The target is a DUF4219 domain-containing protein from Araneus ventricosus: MDKLEYQAIEKLDASNYNSWCDDVRVILLEKDCWDIVQGTETSPAEGATAKEVRDYRLRKSRAYSIIYLNTEKTHQPLISDTEDARQAWEKLEQHFRPESRA

The starting binder is an antibody Fv: VH: EVQLQQSGPVLVKPGASVKMSCKASGYIFMLYAMNWVKQSRGKSLEWLGLITTNRGKTTYNQKFRGKATLTVDKSSSTAYMELNSLTSEDSAVYYCARTLYYGLVLAYWGQGTLVTVSA VL: DIVMTQSHKFMSTSVGDRVSITCKASQDTYNYLAWFQQKPGQSPKLLIYSAYIRATGVPDRFTGSGSGTDFTFTISSVQAEDLAVYYCQQAFQLPITFGAGTKLELK

Modelled complex:
């Protein structure tokens, strides 16, 4: 009997931007990273514990890594000059977004 | 179609509390935070805060910290805001709002809940 | 907090005129800037986001321009139904902040 395989998300290419966004957002939510990409979570306030600061920095780095690794190699240069997940997402949106849509 | 349906207008006395609701439909509720905005008569829009709908994490505008309490009920796709210790300065229309697919632009708005605080 | 300033509270115009409304941010918003229309008794309606991108269904007479801290919203030929209050919103960071609004009135 074959072992059940997990399904990977199709990497971002020119043909799948909308479905890719939906799929990657779900992953980012599962990893507690989507709020960092969306800008609804920012760096911890003054007085935050070292653990809270370290947790945020790890999740911020993870958010970028998820976006980068789920982008086809031919398109990774669009975001390789930043390590900021929000900037990476914005650059992909500017490149792939249909002109008539938000 | 994204729709945000808010509870009806309320008239309350100073010192009371009020809890209002915002029922969401037409989208996957736990993918978007719910934002709340105050508009006093003839005045600008003031962001009160947001609550993430997947984990219930709140972020408040410091100006309104301690005044508003945000909650969600995932099973009914409903967000709530409770205002406490009401004064006449709390008289306003209160909106719930959801962002665009990405970012912080408040693209979808409820119809507003009018709160009137009168002695 | 990013303070959003709309220098004119009122602007008088006539149908067919070109009108420009300005919004200045207290710091760079990196073009995370939106424009809203609000008519009496209604919720705000998104017109422009990312400084210059029209929301779905918004007529092409509405345009946005500018960058950094200085932004302009333009109606190329005012229609009677365009009489409303117009707000800018920065969408760069929390707390979300709005301009005080500019009311467009018929002359």
């Amino acid at each position: 009997m074959d072992k059940l395989e997990y399904q990977a998300i199709e990497k971002l290419d020119a043909s799948n931007y909308n479905s890719w966004c939906d799929d990657v957002r779900v992953i980012l939510l599962e990893k507690d990273c989507w709020d960092i990409v969306q800008g609804t979570e920012t760096s911890p306030a003054e007085g935050a514990t070292a653990k809270e600061v370290r947790d945020y920095r790890l999740r911020k780095s993870r958010a970028y890594s998820i976006i980068y690794l789920n982008t086809e190699k031919t398109h990774q240069p669009l975001i390789s000059d930043t390590e900021d997940a929000r900037q990476a997402w914005e650059k992909l949106e500017q490149h792939f977004r249909p002109e008539s849509r938000a | 179609e994204v729709q945000l349906q808010q509870s009806g207008p309320v008239l309350v006395k100073p010192g009371a509390s009020v809890k209002m609701s915002c029922k969401a439909s037409g989208y996957i509720f736990m993918l978007y935070a719910m934002n709340w905005v105050k508009q006093s008569r003839g005045k600008s829009l003031e962001w009160l805060g947001l609550i993430t709908t997947n984990r219930g994490k709140t972020t408040y505008n410091q100006k309104f910290r301690g005044k508003a309490t945000l909650t969600v009920d995932k099973s009914s796709s409903t967000a709530y805001m409770e205002l406490n210790s009401l004064t006449s300065e709390d008289s306003a229309v209160y909106y719930c709002a959801r962002t665009l697919y990405y970012g912080l632009v408040l693209a979808y708005w409820g119809q507003g809940t009018l709160v009137t605080v009168s002695a | 907090d990013i303070v959003m300033t709309q220098s004119h509270k009122f602007m008088s115009t006539s149908v067919g005129d070109r009108v420009s409304i300005t919004c200045k941010a207290s710091q760079d918003t990196y073009n995370y800037l939106a424009w809203f229309q609000q008519k009496p008794g209604q919720s705000p309606k998104l017109l422009i986001y990312s400084a210059y991108i029209r929301a779905t269904g918004v007529p092409d007479r509405f345009t946005g321009s500018g960058s950094g801290t200085d932004f302009t919203f333009t109606i190329s030929s005012v229609q009677a139904e365009d009489l409303a209050v117009y707000y800018c919103q920065q969408a760069f960071q929390l707390p979300i902040t709005f301009g005080a609004g500019t009311k467009l009135e018929l002359k």

Numbering is sequential along each chain rather than by an antibody scheme. Binder residues are marked heavy-chain or light-chain, and unmarked three-letter residues belong to the target. All structures and outcomes are computed predictions, with no binding measured.

The site spans several helices and a loop carrying Gly39 and Thr40. At the start, heavy-chain CDR-H3 lies against Cys21, Arg25, Trp34, Gln38 and Trp89. Heavy-chain Arg55 forms a salt bridge with Asp32, and the light chain contacts Arg86 and Glu90.

## Candidate 1

Heavy-chain L31Y and Y101N are combined with light-chain F92H. Originally, the leucine packs against Leu29, the tyrosine contacts Cys21, Asp22 and Arg25, and the phenylalanine backbone hydrogen-bonds to Arg86. Carrying these substitutions, the binder is predicted to be stronger and becomes the reference.

Heavy-chain Tyr31 covers both Arg25 and Leu29, heavy-chain Asn101 only grazes the target, and light-chain His92 keeps the backbone bond. The new ring may offset the lost one, but no substitution can be credited separately.

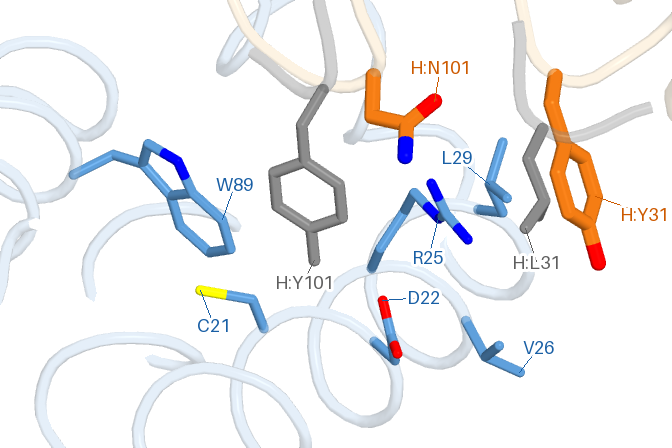
Heavy-chain Y101N and L31Y (old side chains gray, new orange) are shown with target residues in blue, including Cys21, Arg25 and Leu29. Dashes in these pictures mark polar contacts in a single prediction; the description keeps to bonds found in a majority of the models.

## Candidate 2

Light-chain I53T replaces a CDR-L2 isoleucine resting on Ser100. As modelled, it makes little difference to binding, and the reference stands. The threonine brushes Glu99, and light-chain Leu94 loses its packing against Thr40, suggesting that neither former contact is decisive.

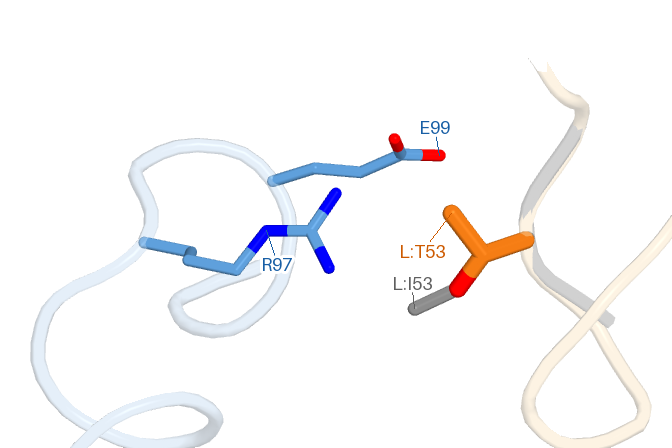
Light-chain I53T is shown with Arg97 and Glu99, with the old binder overlaid on the new pose.

## Candidate 3

Heavy-chain Y102A removes a CDR-H3 ring that lies against Trp89 in the reference. The predicted effect on binding is destabilizing, and the substitution is dropped. Alanine touches Val37 and Trp89, but the pose shifts and heavy-chain Gly103 loses its backbone bond to Gln38. The ring probably helps seat the loop.

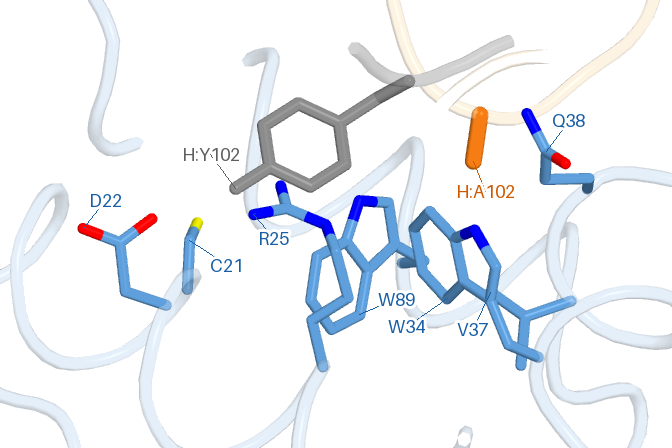
Heavy-chain Y102A is shown with residues including Trp34, Val37 and Trp89.

## Candidate 4

Heavy-chain R55K and N101G accompany light-chain Y52S. The arginine pairs with Asp32, the asparagine skims Arg25, Trp34 and Gln38, and the tyrosine has no persistent contact. This variant is predicted to bind worse and is not kept.

Contacts at the substituted positions are unchanged, but the bond from heavy-chain Gly103 to Gln38 disappears. An extra glycine may loosen CDR-H3, although the three effects cannot be separated.

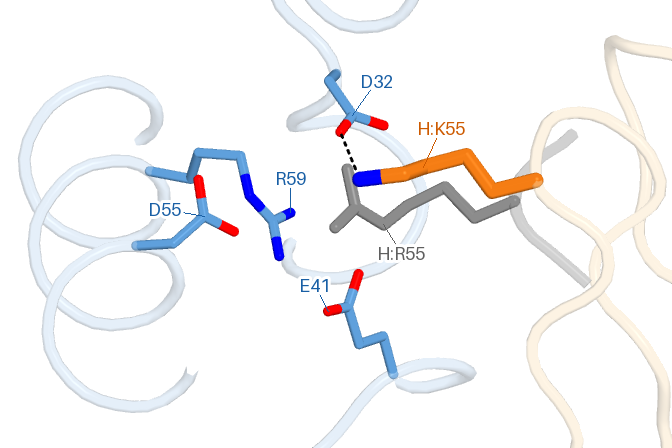
Heavy-chain R55K is shown with Asp32, Glu41, Asp55 and Arg59.

## Candidate 5

Heavy-chain L104Q replaces a CDR-H3 leucine in light contact with Gln38, Gly39, Thr40 and Arg86. Carrying it, the binder is expected to be weaker, so leucine stays. Glutamine hydrogen-bonds to the Gln38 backbone, which may not repay the cost of stripping water from its amide.

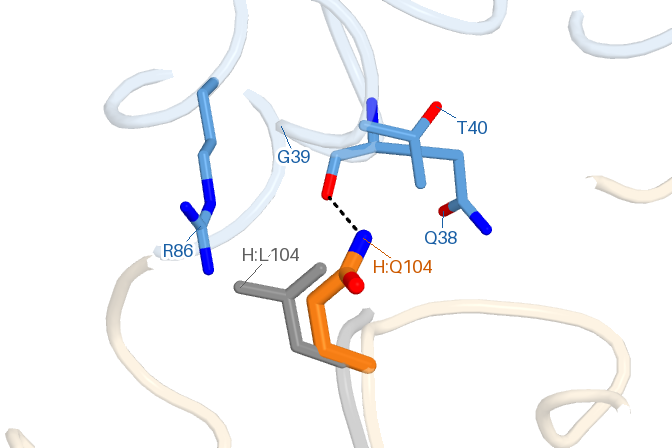
Heavy-chain L104Q is shown with Gln38, Gly39, Thr40 and Arg86.

## Candidate 6

Heavy-chain T52I changes a CDR-H2 threonine that sits against Asp35. As modelled, it is a gain for binding, and this candidate becomes the reference.

Isoleucine reaches both Asp35 and Glu41, plausibly filling the space better with its larger nonpolar surface. Heavy-chain Tyr32 and Asn101 gain contacts with Arg25, while heavy-chain Tyr31 leaves it and light-chain Ala91 loses its bond to Arg86.

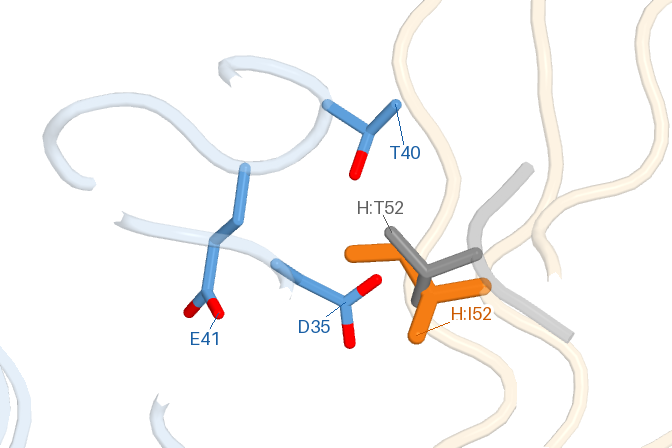
Heavy-chain T52I is shown with Asp35, Thr40 and Glu41.

## Candidate 7

Heavy-chain Y102S replaces a tyrosine that now packs among Cys21, Arg25, Trp34 and Trp89 and hydrogen-bonds to the side chain and backbone of Asp22. The predicted effect on binding is strongly destabilizing, and the reference stands. Serine retains only the Trp34 contact. It has a hydroxyl but appears too short to fill the pocket or reach Asp22.

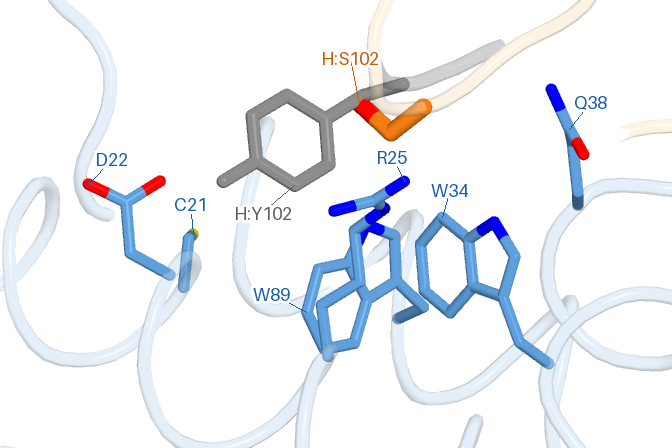
Heavy-chain Y102S is shown with residues including Asp22, Trp34 and Trp89.

## Candidate 8

Heavy-chain Y32F, N54H and Y102S are made together. The outgoing residues respectively hydrogen-bond to Arg25, graze Asp32 and Asp35, and fill the pocket beside Trp34. This variant is predicted to bind worse and is set aside.

Neither phenylalanine nor histidine holds a steady contact, serine only skims the pocket, and packing against Thr40 and Glu41 is reduced. The serine probably contributes, though the contacts do not explain why it costs more alone.

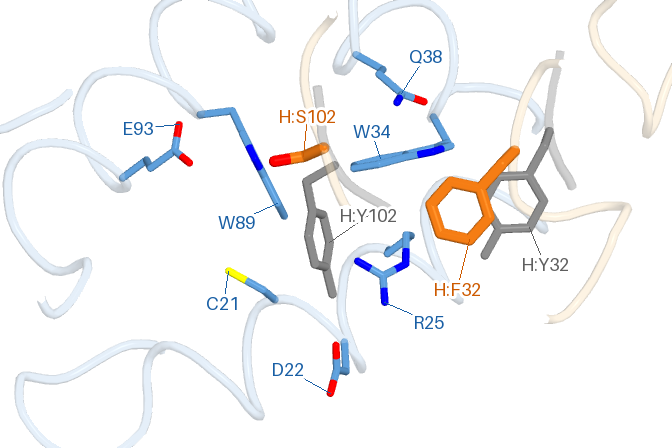
Heavy-chain Y102S and Y32F are shown with residues including Arg25, Trp34 and Trp89.

## Candidate 9

Heavy-chain R55K alone replaces a CDR-H2 arginine that forms a salt bridge with Asp32 and packs against it and the like-charged Arg59. Carrying lysine, the binder is predicted to be weaker, so arginine stays.

Lysine pairs with Asp32 and Glu41 but loses the packing, and heavy-chain Lys57 loses contacts with Glu41 and Thr42. The flat guanidinium group seems to offer more than charge.

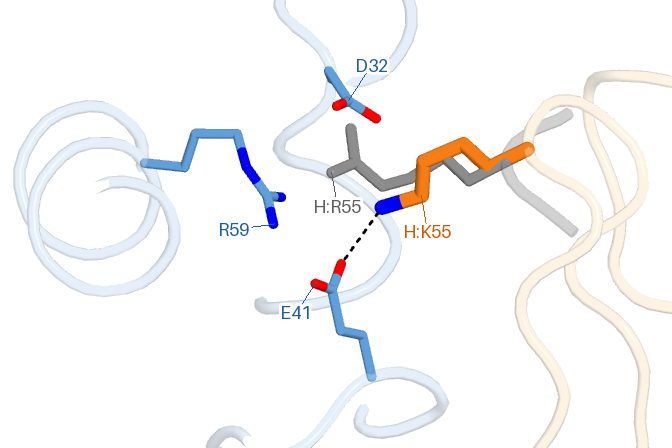
Heavy-chain R55K is shown with Asp32, Glu41 and Arg59.

## Candidate 10

Light-chain T29L alters a CDR-L1 residue with no lasting target contact. As modelled, it is a gain for binding and joins the reference. Leucine also stays off the target, but heavy-chain Asn101 gains packing against Arg25 and heavy-chain Tyr102 a bond to the Cys21 backbone. The effect is presumably indirect, by a route the contacts do not reveal.

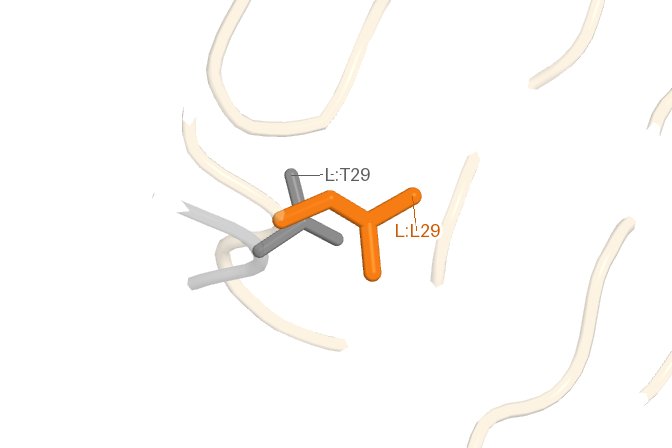
Light-chain T29L is shown, with no target residue close enough to draw.

## Candidate 11

Heavy-chain L100T changes a CDR-H3 leucine whose backbone hydrogen-bonds to Gln38. The predicted effect on binding is strongly destabilizing, and leucine is retained.

Threonine makes no stable contact, and the bonds from heavy-chain Tyr32 to Arg25 and heavy-chain Tyr102 to Cys21 are lost, despite some new packing elsewhere. The leucine side chain may support the shape of the loop.

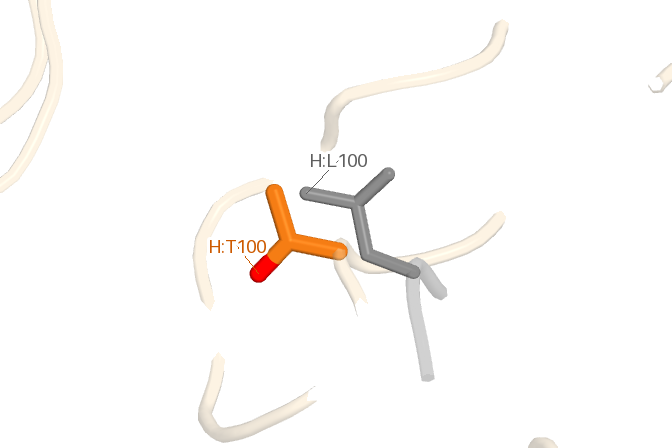
Heavy-chain L100T is shown, with no target residue within drawing distance.

## Candidate 12

Heavy-chain R55K is made in the updated reference, where the arginine pairs with both Asp32 and Asp55. This variant is predicted to bind far worse and is not kept.

Lysine again pairs with Asp32 and Glu41 without the packing, and heavy-chain Asn54 and Leu100 lose hydrogen bonds. The larger penalty may reflect the additional bridge to Asp55 now forfeited.

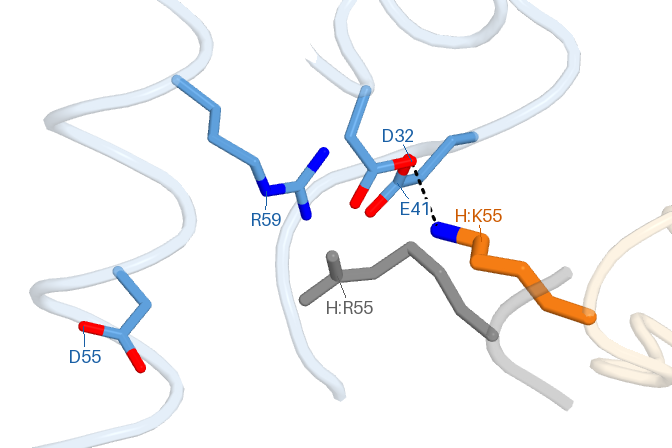
Heavy-chain R55K is shown with Asp32, Glu41, Asp55 and Arg59.

## Candidate 13

Heavy-chain Y102F removes the hydroxyl from the tyrosine bonded to Cys21 and Asp22. Carrying it, the binder is expected to be far weaker, and the reference stands. The pose shifts, leaving the ring against Val37, Arg86, Trp89 and Glu90. The hydroxyl likely anchors the ring in its pocket.

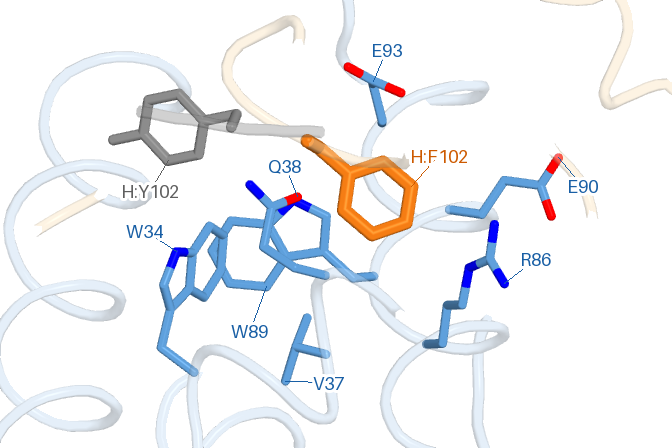
Heavy-chain Y102F is shown with residues including Val37, Arg86, Trp89 and Glu90.

## Candidate 14

Heavy-chain Y32E replaces a CDR-H1 tyrosine that lies against Arg25 and hydrogen-bonds to it. As modelled, it leaves binding about the same and is not carried forward. Glutamate forms a salt bridge with Arg25, which apparently makes up for the lost contacts.

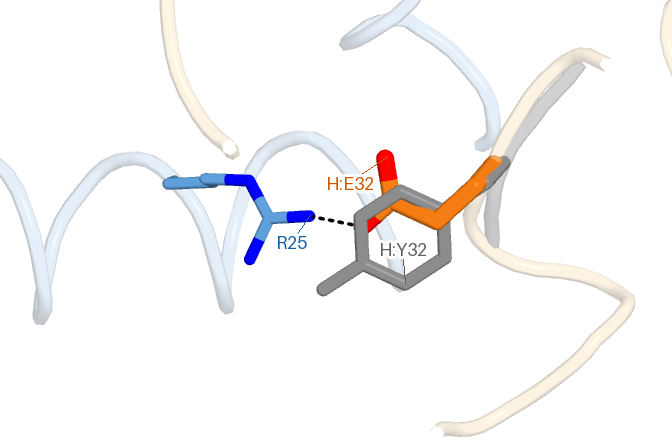
Heavy-chain Y32E is shown with Arg25.

## Candidate 15

Heavy-chain G103Y adds a side chain to the CDR-H3 glycine whose backbone bonds to Gln38. The predicted effect on binding is destabilizing, so glycine stays.

Tyrosine keeps that bond and adds others to Glu93 and Arg97. However, heavy-chain Tyr102 loses its bond to Cys21 and heavy-chain Leu104 its packing against Gly39, suggesting that the bulk displaces its neighbors.

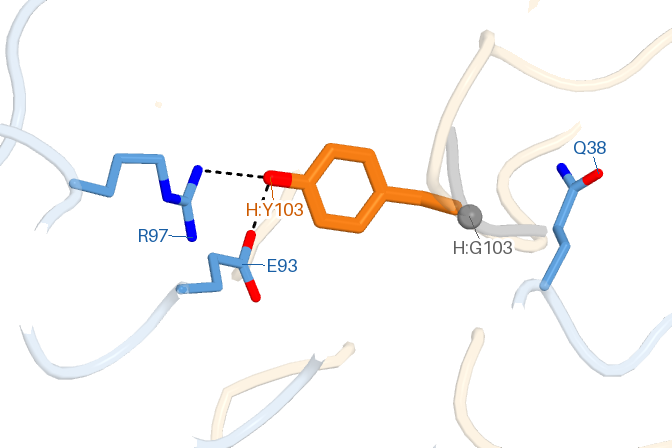
Heavy-chain G103Y is shown with Gln38, Glu93 and Arg97.

## Candidate 16

Heavy-chain Y102S is repeated, with the tyrosine now bonded to Cys21 as well as Asp22. This variant is predicted to bind far worse and is dropped. Serine keeps only the Trp34 contact, while heavy-chain Tyr32, Thr99 and Leu100 lose hydrogen bonds. Emptying the pocket probably loosens the surrounding interface.

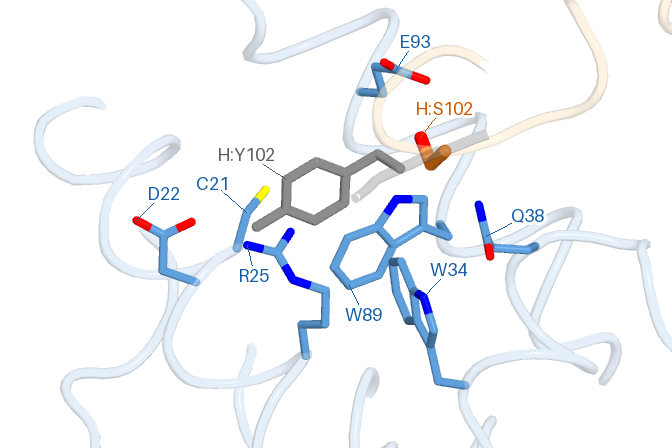
Heavy-chain Y102S is shown with residues including Cys21, Asp22, Trp34 and Trp89.

## What the predictions favor

The best design is candidate 10: VH: EVQLQQSGPVLVKPGASVKMSCKASGYIFMYYAMNWVKQSRGKSLEWLGLIITNRGKTTYNQKFRGKATLTVDKSSSTAYMELNSLTSEDSAVYYCARTLNYGLVLAYWGQGTLVTVSA VL: DIVMTQSHKFMSTSVGDRVSITCKASQDLYNYLAWFQQKPGQSPKLLIYSAYIRATGVPDRFTGSGSGTDFTFTISSVQAEDLAVYYCQQAHQLPITFGAGTKLELK

It carries heavy-chain L31Y, T52I and Y101N with light-chain T29L and F92H. Its interface is confidently modelled, and it is predicted to bind far better than the starting design.

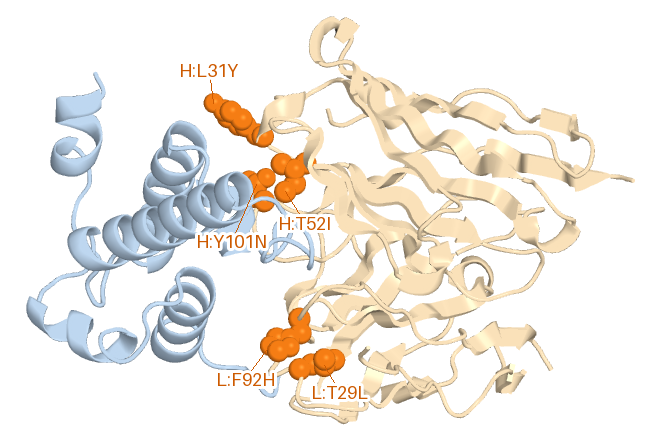
The final complex is shown with the target pale blue, the binder pale orange and the substituted side chains as orange spheres.

The predictions favor heavy-chain Tyr102 as the anchor, with a ring to pack among Cys21, Arg25, Trp34 and Trp89 and a hydroxyl to reach Cys21 and Asp22. Alanine, serine and phenylalanine all fall short. Around it, heavy-chain Leu100, Gly103 and Leu104 hold the loop along Gln38, Gly39 and Thr40. Polar replacements for these leucines and bulk at the glycine are disfavored, even when they add hydrogen bonds.

At the acidic patch of Asp32, Asp35, Glu41 and Asp55, the predictions prefer arginine to lysine at heavy-chain position 55 and isoleucine to threonine at heavy-chain position 52. Light-chain Leu29 is favored without touching the target. There is more freedom at light-chain position 53, which tolerates threonine, and at heavy-chain position 32, where either tyrosine or glutamate can engage Arg25.